Designing a minibinder against a Nocardia phosphopantetheine-binding protein

The target is a phosphopantetheine-binding protein from Nocardia, or possibly one domain of it.

Target sequence: MANETPTFHIVRQRLSEVLQIDETAIEPEAMLLALPGVDSLRLVEVVVRVENDLGVSLLNQEESLLKVRTVADLADLAELTERSR

Starting binder, 94 residues: SEEEEEYLRILSEIMSIFDEIQEARDDDDDDDDDDDDEEEFEELLDLAEEEIRSLFKGMGISRRELRRIARRAFLLYRWWKSLRRRRRRLRRRR

The site is a largely helical, hydrophobic surface that includes the target's Leu32, Leu33, Leu43, Val44, Val48, Leu59 and Leu66, bordered by charged residues such as Glu62 and Arg69. The binder meets it with helices 1 and 3. All structures and effects on binding described here are computed, not measured.

1. The first replacement is L8I, in helix 1, where Leu8 packs against the target's Val44, Glu45 and Val48. The complex is predicted to be more stable, and this becomes the best design so far. Ile8 keeps Glu45 and Val48 but leaves Val44, while the binder's Ser82 gains a hydrogen bond to the target's Arg69. The branched side chain may seat the helices better.

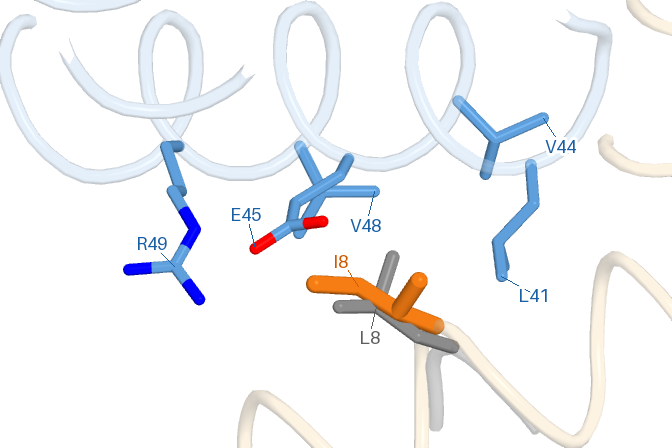
L8I near the target's Val44, Glu45 and Val48, with the old side chain gray, the new one orange and target residues blue. These views use one predicted model apiece and draw its polar contacts as dashes; the text follows the consensus of the predictions, so the two can differ.

2. L83M changes a helix 3 leucine resting on the target's Leu33 and Arg69. The variant behaves as an equivalent binder in the model and is not kept. Methionine also reaches the target's Leu32, but the binder's Ser82 loses its bond to Arg69, perhaps an even trade.

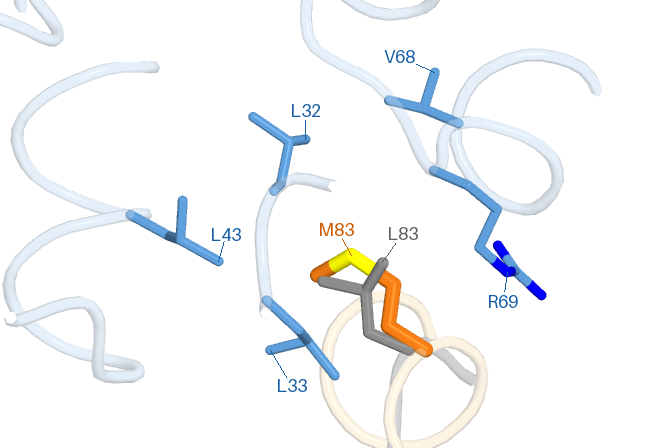
L83M beside the target's Leu32, Leu33 and Arg69.

3. D19H replaces a helix 1 aspartate with no steady target contact. The predicted verdict is an equivalent binder, so it is set aside. Histidine finds no partner either, which probably explains this, although the binder's Leu75 picks up the target's Leu65 and Leu66.

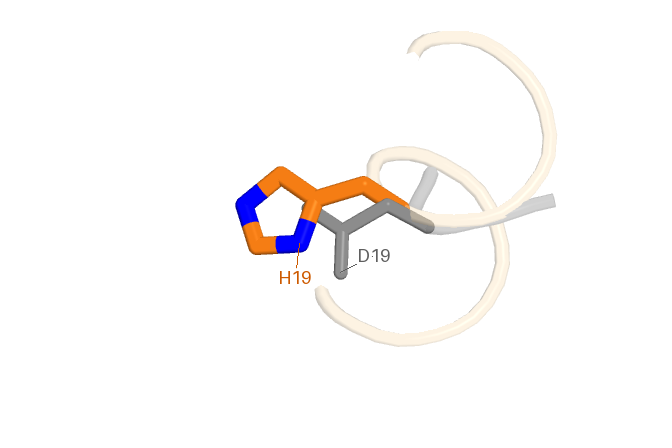
D19H, with no target residue close enough to draw.

4. In helix 3, L75Y alters a leucine lying against the target's Leu59 and Glu62. The modelled complex is about equally stable, and leucine stays. Tyrosine keeps both partners, so a ring seems to fit, though the binder's Arg71 and Arg78 lose their target contacts.

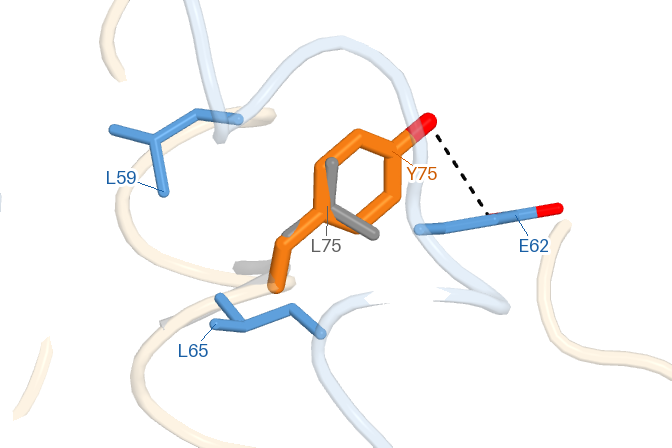
L75Y with the target's Leu59, Glu62 and Leu65.

5. R72H removes a helix 3 arginine that forms a salt bridge with the target's Glu51, hydrogen-bonds to Ser57 and touches Leu59. The variant is predicted to bind about as well and is not adopted. Histidine retains only Leu59, suggesting that those polar bonds contribute little.

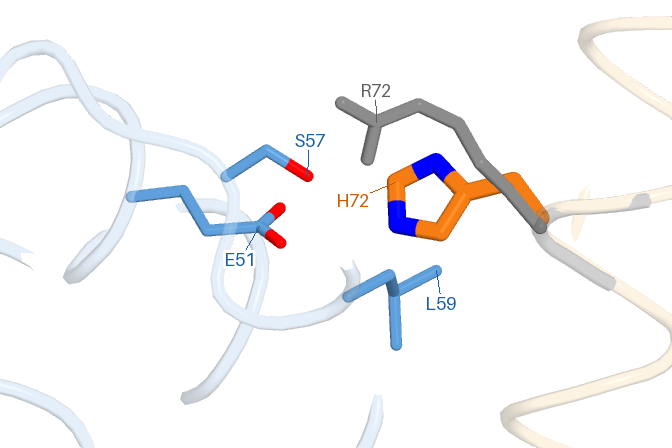
R72H near the target's Glu51, Ser57 and Leu59.

6. W80R replaces a helix 3 tryptophan packed against the target's Leu33, Asp39, Ser40 and Leu43. The computed verdict is an impaired binder, and it is dropped. Arginine only grazes Ser40, and the binder's Arg71 loses its salt bridge. A flexible, charged chain probably cannot cover the leucines as the broad ring does.

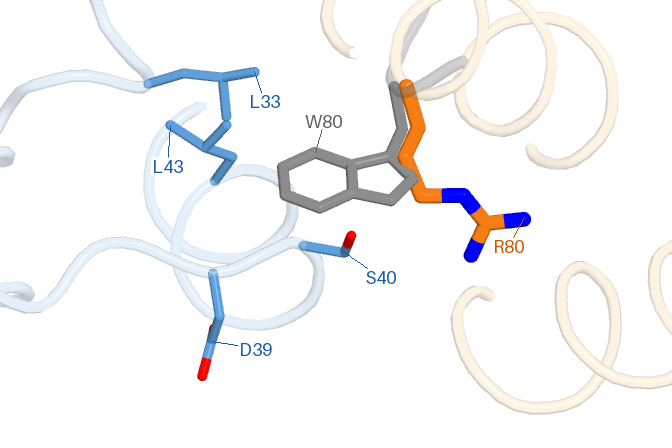
W80R with the target's Leu33, Asp39, Ser40 and Leu43.

7. This step is L11F+R86Y+R89H. Leu11, in helix 1, touches the target's Val44, while both loop arginines lack steady partners. The complex is predicted to be less stable, and none is kept. Phe11 adds the target's Val48, Tyr86 reaches Met31 and Arg69, and His89 stays free. These added contacts do not explain the decline.

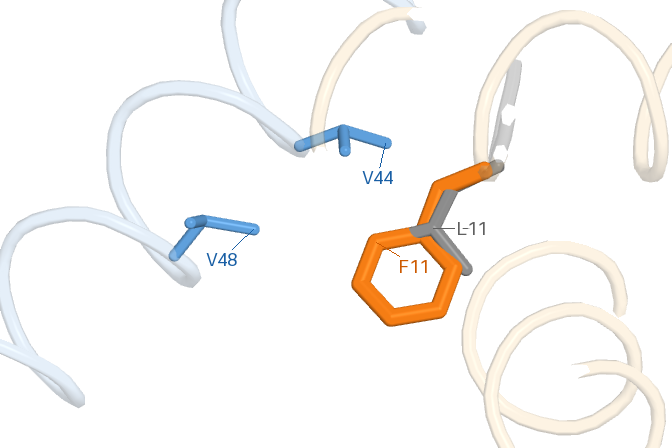
L11F beside the target's Val44 and Val48.

8. In I8H+W80S+R84Y, Ile8 starts on the target's Glu45 and Val48, Trp80 on the Leu33 and Leu43 patch, and Arg84 of helix 3 just brushes Leu33. The variant behaves as a severely compromised binder in the model and is discarded. His8 keeps the same partners and Tyr84 packs on Leu33, but Ser80 scarcely reaches the target. Losing the ring is a likely cause, given step 6, though it is not isolated here.

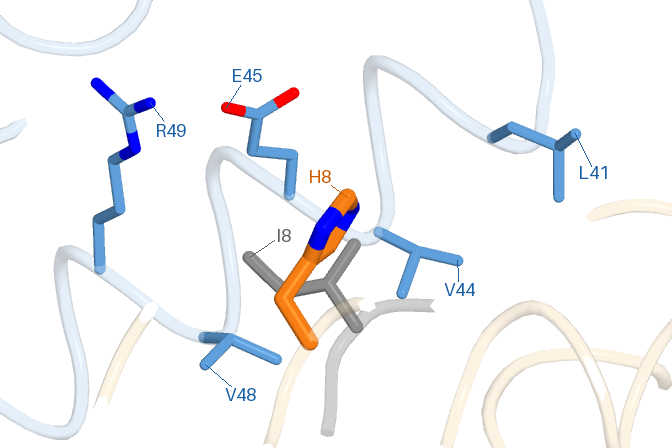
I8H near the target's Glu45, Val48 and Arg49.

9. R94Q changes the binder's last residue, which has no steady target contact. The predicted verdict is an equivalent binder, and arginine remains. Glutamine is also unengaged, as expected this far from the interface.

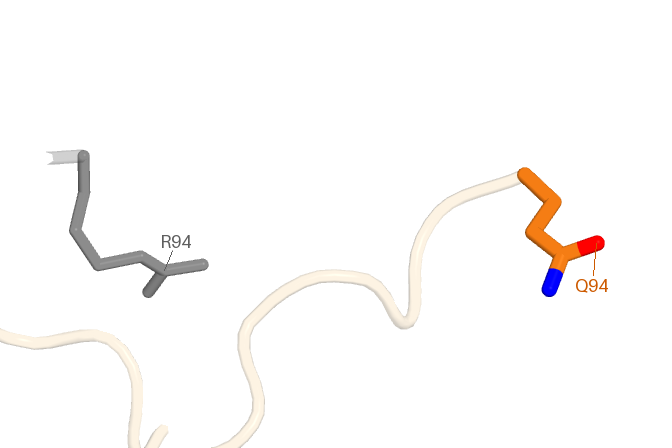
R94Q, with the old binder laid onto the new pose and no target residue near enough to draw.

10. Next is D19H+R72Q+L83M. Asp19 is unengaged, Arg72 meets the target's Glu51, Ser57 and Leu59, and Leu83 meets Leu33 and Arg69. The complex is predicted to be more stable, and all three pass into the best design so far. His19 now hydrogen-bonds to the target's Ser40, Gln72 keeps only Leu59, and Met83 packs on Leu32 and Arg69. D19H and L83M were each neutral alone and R72Q is untested alone, so the gain may come from glutamine or from the combination.

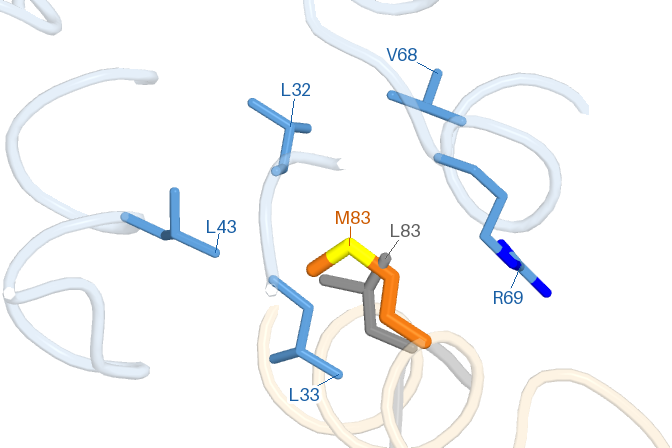
L83M, one of this step's replacements, with the target's Leu32, Leu33 and Arg69.

11. R71E+M83R+R84Q alters helix 3, where Arg71 pairs with the target's Glu62, Met83 touches Leu32 and Arg69, and Arg84 touches Leu33. The variant is modelled as a compromised binder and is not retained. Glu71 loses the salt bridge and Gln84 barely reaches Leu33. Arg83 packs on Leu33 and bonds to the target's backbone at Leu66 and Val68, but sits near Arg69. Charge repulsion may contribute, though no single replacement can be blamed.

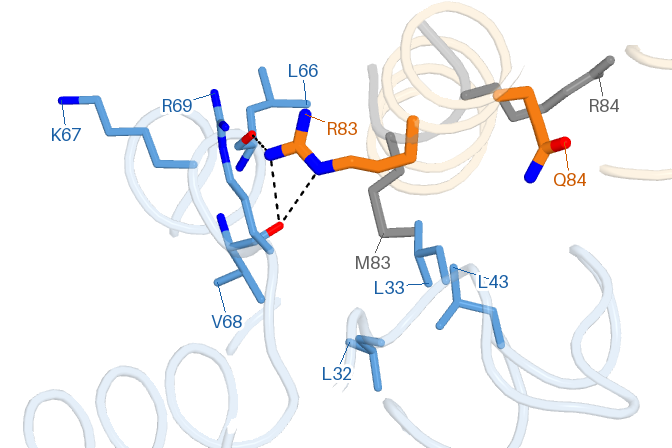
M83R and R84Q near the target's Leu32, Leu33, Leu66, Val68 and Arg69.

12. L75F+S82A+M83W also lies in helix 3. Leu75 spans the target's Leu59, Glu62, Leu65 and Leu66, Ser82 bonds to Arg69, and Met83 lies on Leu32 and Arg69. The computed verdict is a badly impaired binder, and it is dropped. Phe75 keeps only Glu62 and Leu66, Ala82 loses its bond, and Trp83 shifts to Met31, Leu33 and Ala34. Helix 1 also sheds contacts, so the bulky rings may be displacing the binder.

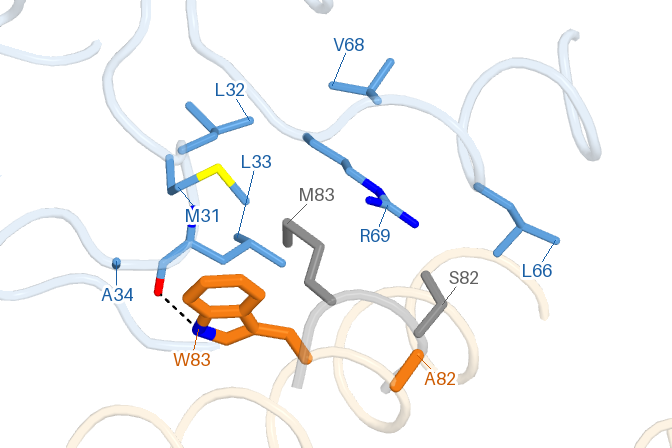
M83W and S82A with the target's Met31, Leu32, Leu33, Ala34 and Arg69.

13. In E4K+R78W+W80F, Glu4 of helix 1 initially bonds to the target's Arg49 and Asn52, Arg78 of helix 3 touches Leu66, and Trp80 covers its usual patch. The complex is predicted to be less stable, so none is carried forward. Trp78 and Phe80 preserve their predecessors' partners, but Lys4 merely rests on Asn52, and the binder's His19 loses its bond. Reversing the charge near Arg49 is a plausible cause, though not isolated.

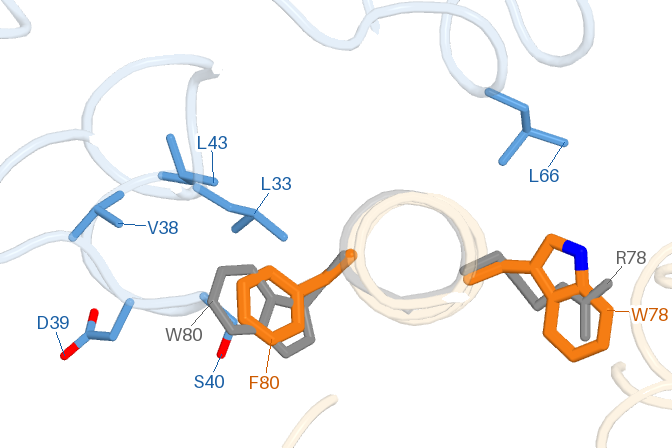
W80F and R78W with the target's Leu33, Asp39, Ser40, Leu43 and Leu66.

14. E4H+E5A+L11R changes helix 1, where both glutamates pair with the target's Arg49 and Leu11 lies on Val44. The variant is predicted to be a much poorer binder and is discarded. The model cannot place it reliably, so its contacts are unknown. Removing both acids while putting a charge against valine may undo this helix's hold.

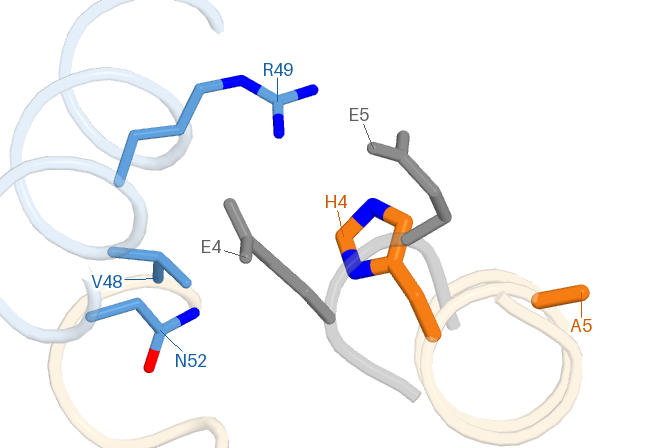
E4H and E5A near the target's Val48, Arg49 and Asn52, with the variant laid onto the earlier design's pose.

15. R86D replaces a loop arginine that only skims the target's Arg69. The predicted verdict is an equivalent binder, and it is not adopted. Aspartate forms a salt bridge with Arg69, but the binder's Asp37 now approaches the target's Glu62. That repulsion may offset the gain, or a bridge from a loop may be worth little.

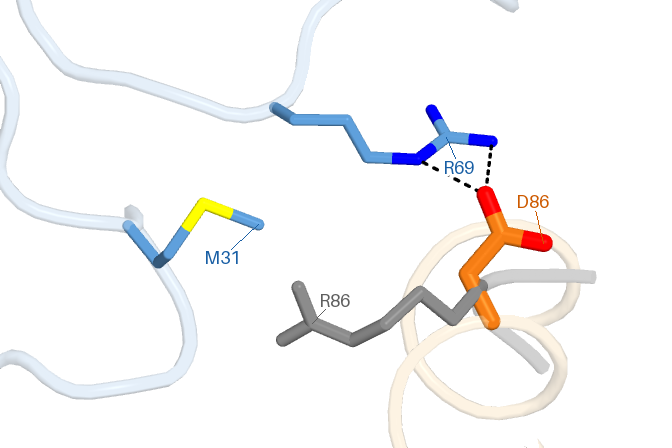
R86D beside the target's Met31 and Arg69.

16. M83V shortens the side chain that packs on the target's Leu32 and Arg69. The modelled complex is far less stable, and methionine stays. Valine touches only Leu33, and helix 1 loses contacts with the target's Arg49 and Asn52. It probably lacks the reach of leucine or methionine, and its branching suits a helix less well.

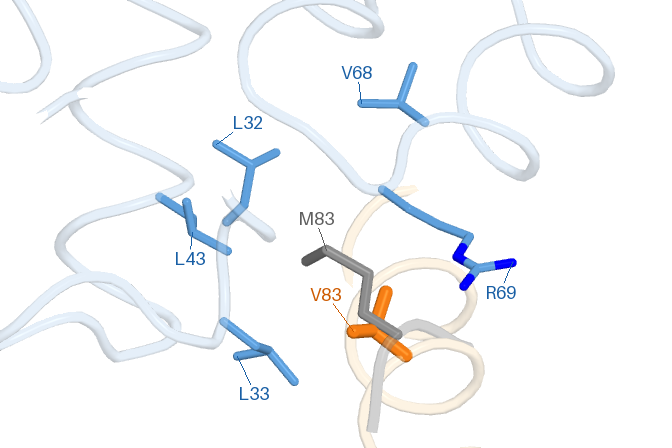
M83V with the target's Leu32, Leu33 and Arg69.

17. R71A removes the arginine paired with the target's Glu62. The variant behaves as an equivalent binder in the model and is not kept. Alanine makes no steady contact, while the binder's Met83 regains the target's Leu33. The salt bridge therefore seems dispensable.

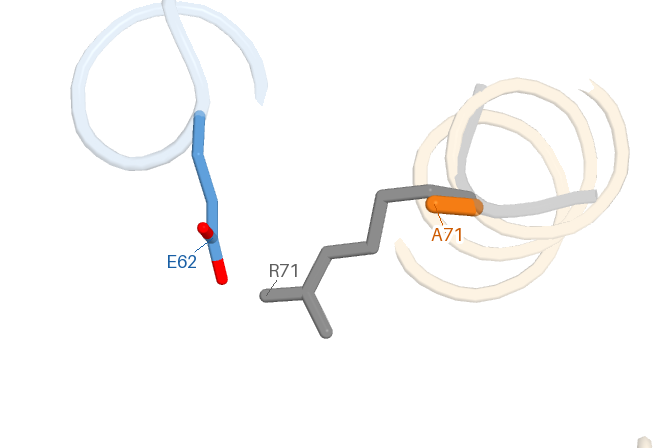
R71A beside the target's Glu62.

The best design overall comes from step 10 and carries L8I+D19H+R72Q+L83M. It is predicted to bind far better than the start, with a confidently modelled interface.

Final sequence: SEEEEEYIRILSEIMSIFHEIQEARDDDDDDDDDDDDEEEFEELLDLAEEEIRSLFKGMGISRRELRRIARQAFLLYRWWKSMRRRRRRLRRRR

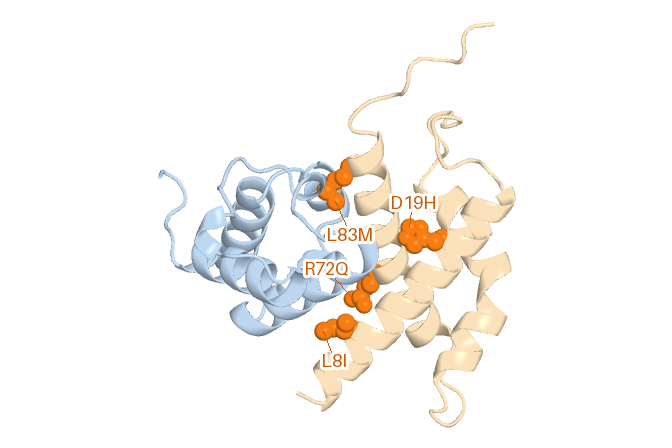
The final complex, with the target pale blue, the binder pale orange and side chains that differ from the start as orange spheres.

The predictions favor hydrophobic coverage from helix 3. The binder's Trp79, never varied, lies among the target's Leu32, Leu43, Val47, Leu65, Leu66 and Val68, with Leu75 and Leu76 packing nearby. Position 80 appears to need a broad ring over the target's Leu33 and Leu43, and arginine or serine there accompanies weaker predicted binding. Position 83 favors methionine or leucine. Valine should be avoided there, while arginine and tryptophan fare poorly in combinations.

On helix 1, the models favor isoleucine at 8, with Leu11 and Met15 covering the target's Val44. Glu4 and Glu5 facing the target's Arg49 look worth keeping, though that evidence comes from combined replacements. His19 and Gln72 are supported only together with Met83. Salt bridges from binder positions 71, 72 and 86 appear optional, and an added contact alone is no assurance of better predicted binding.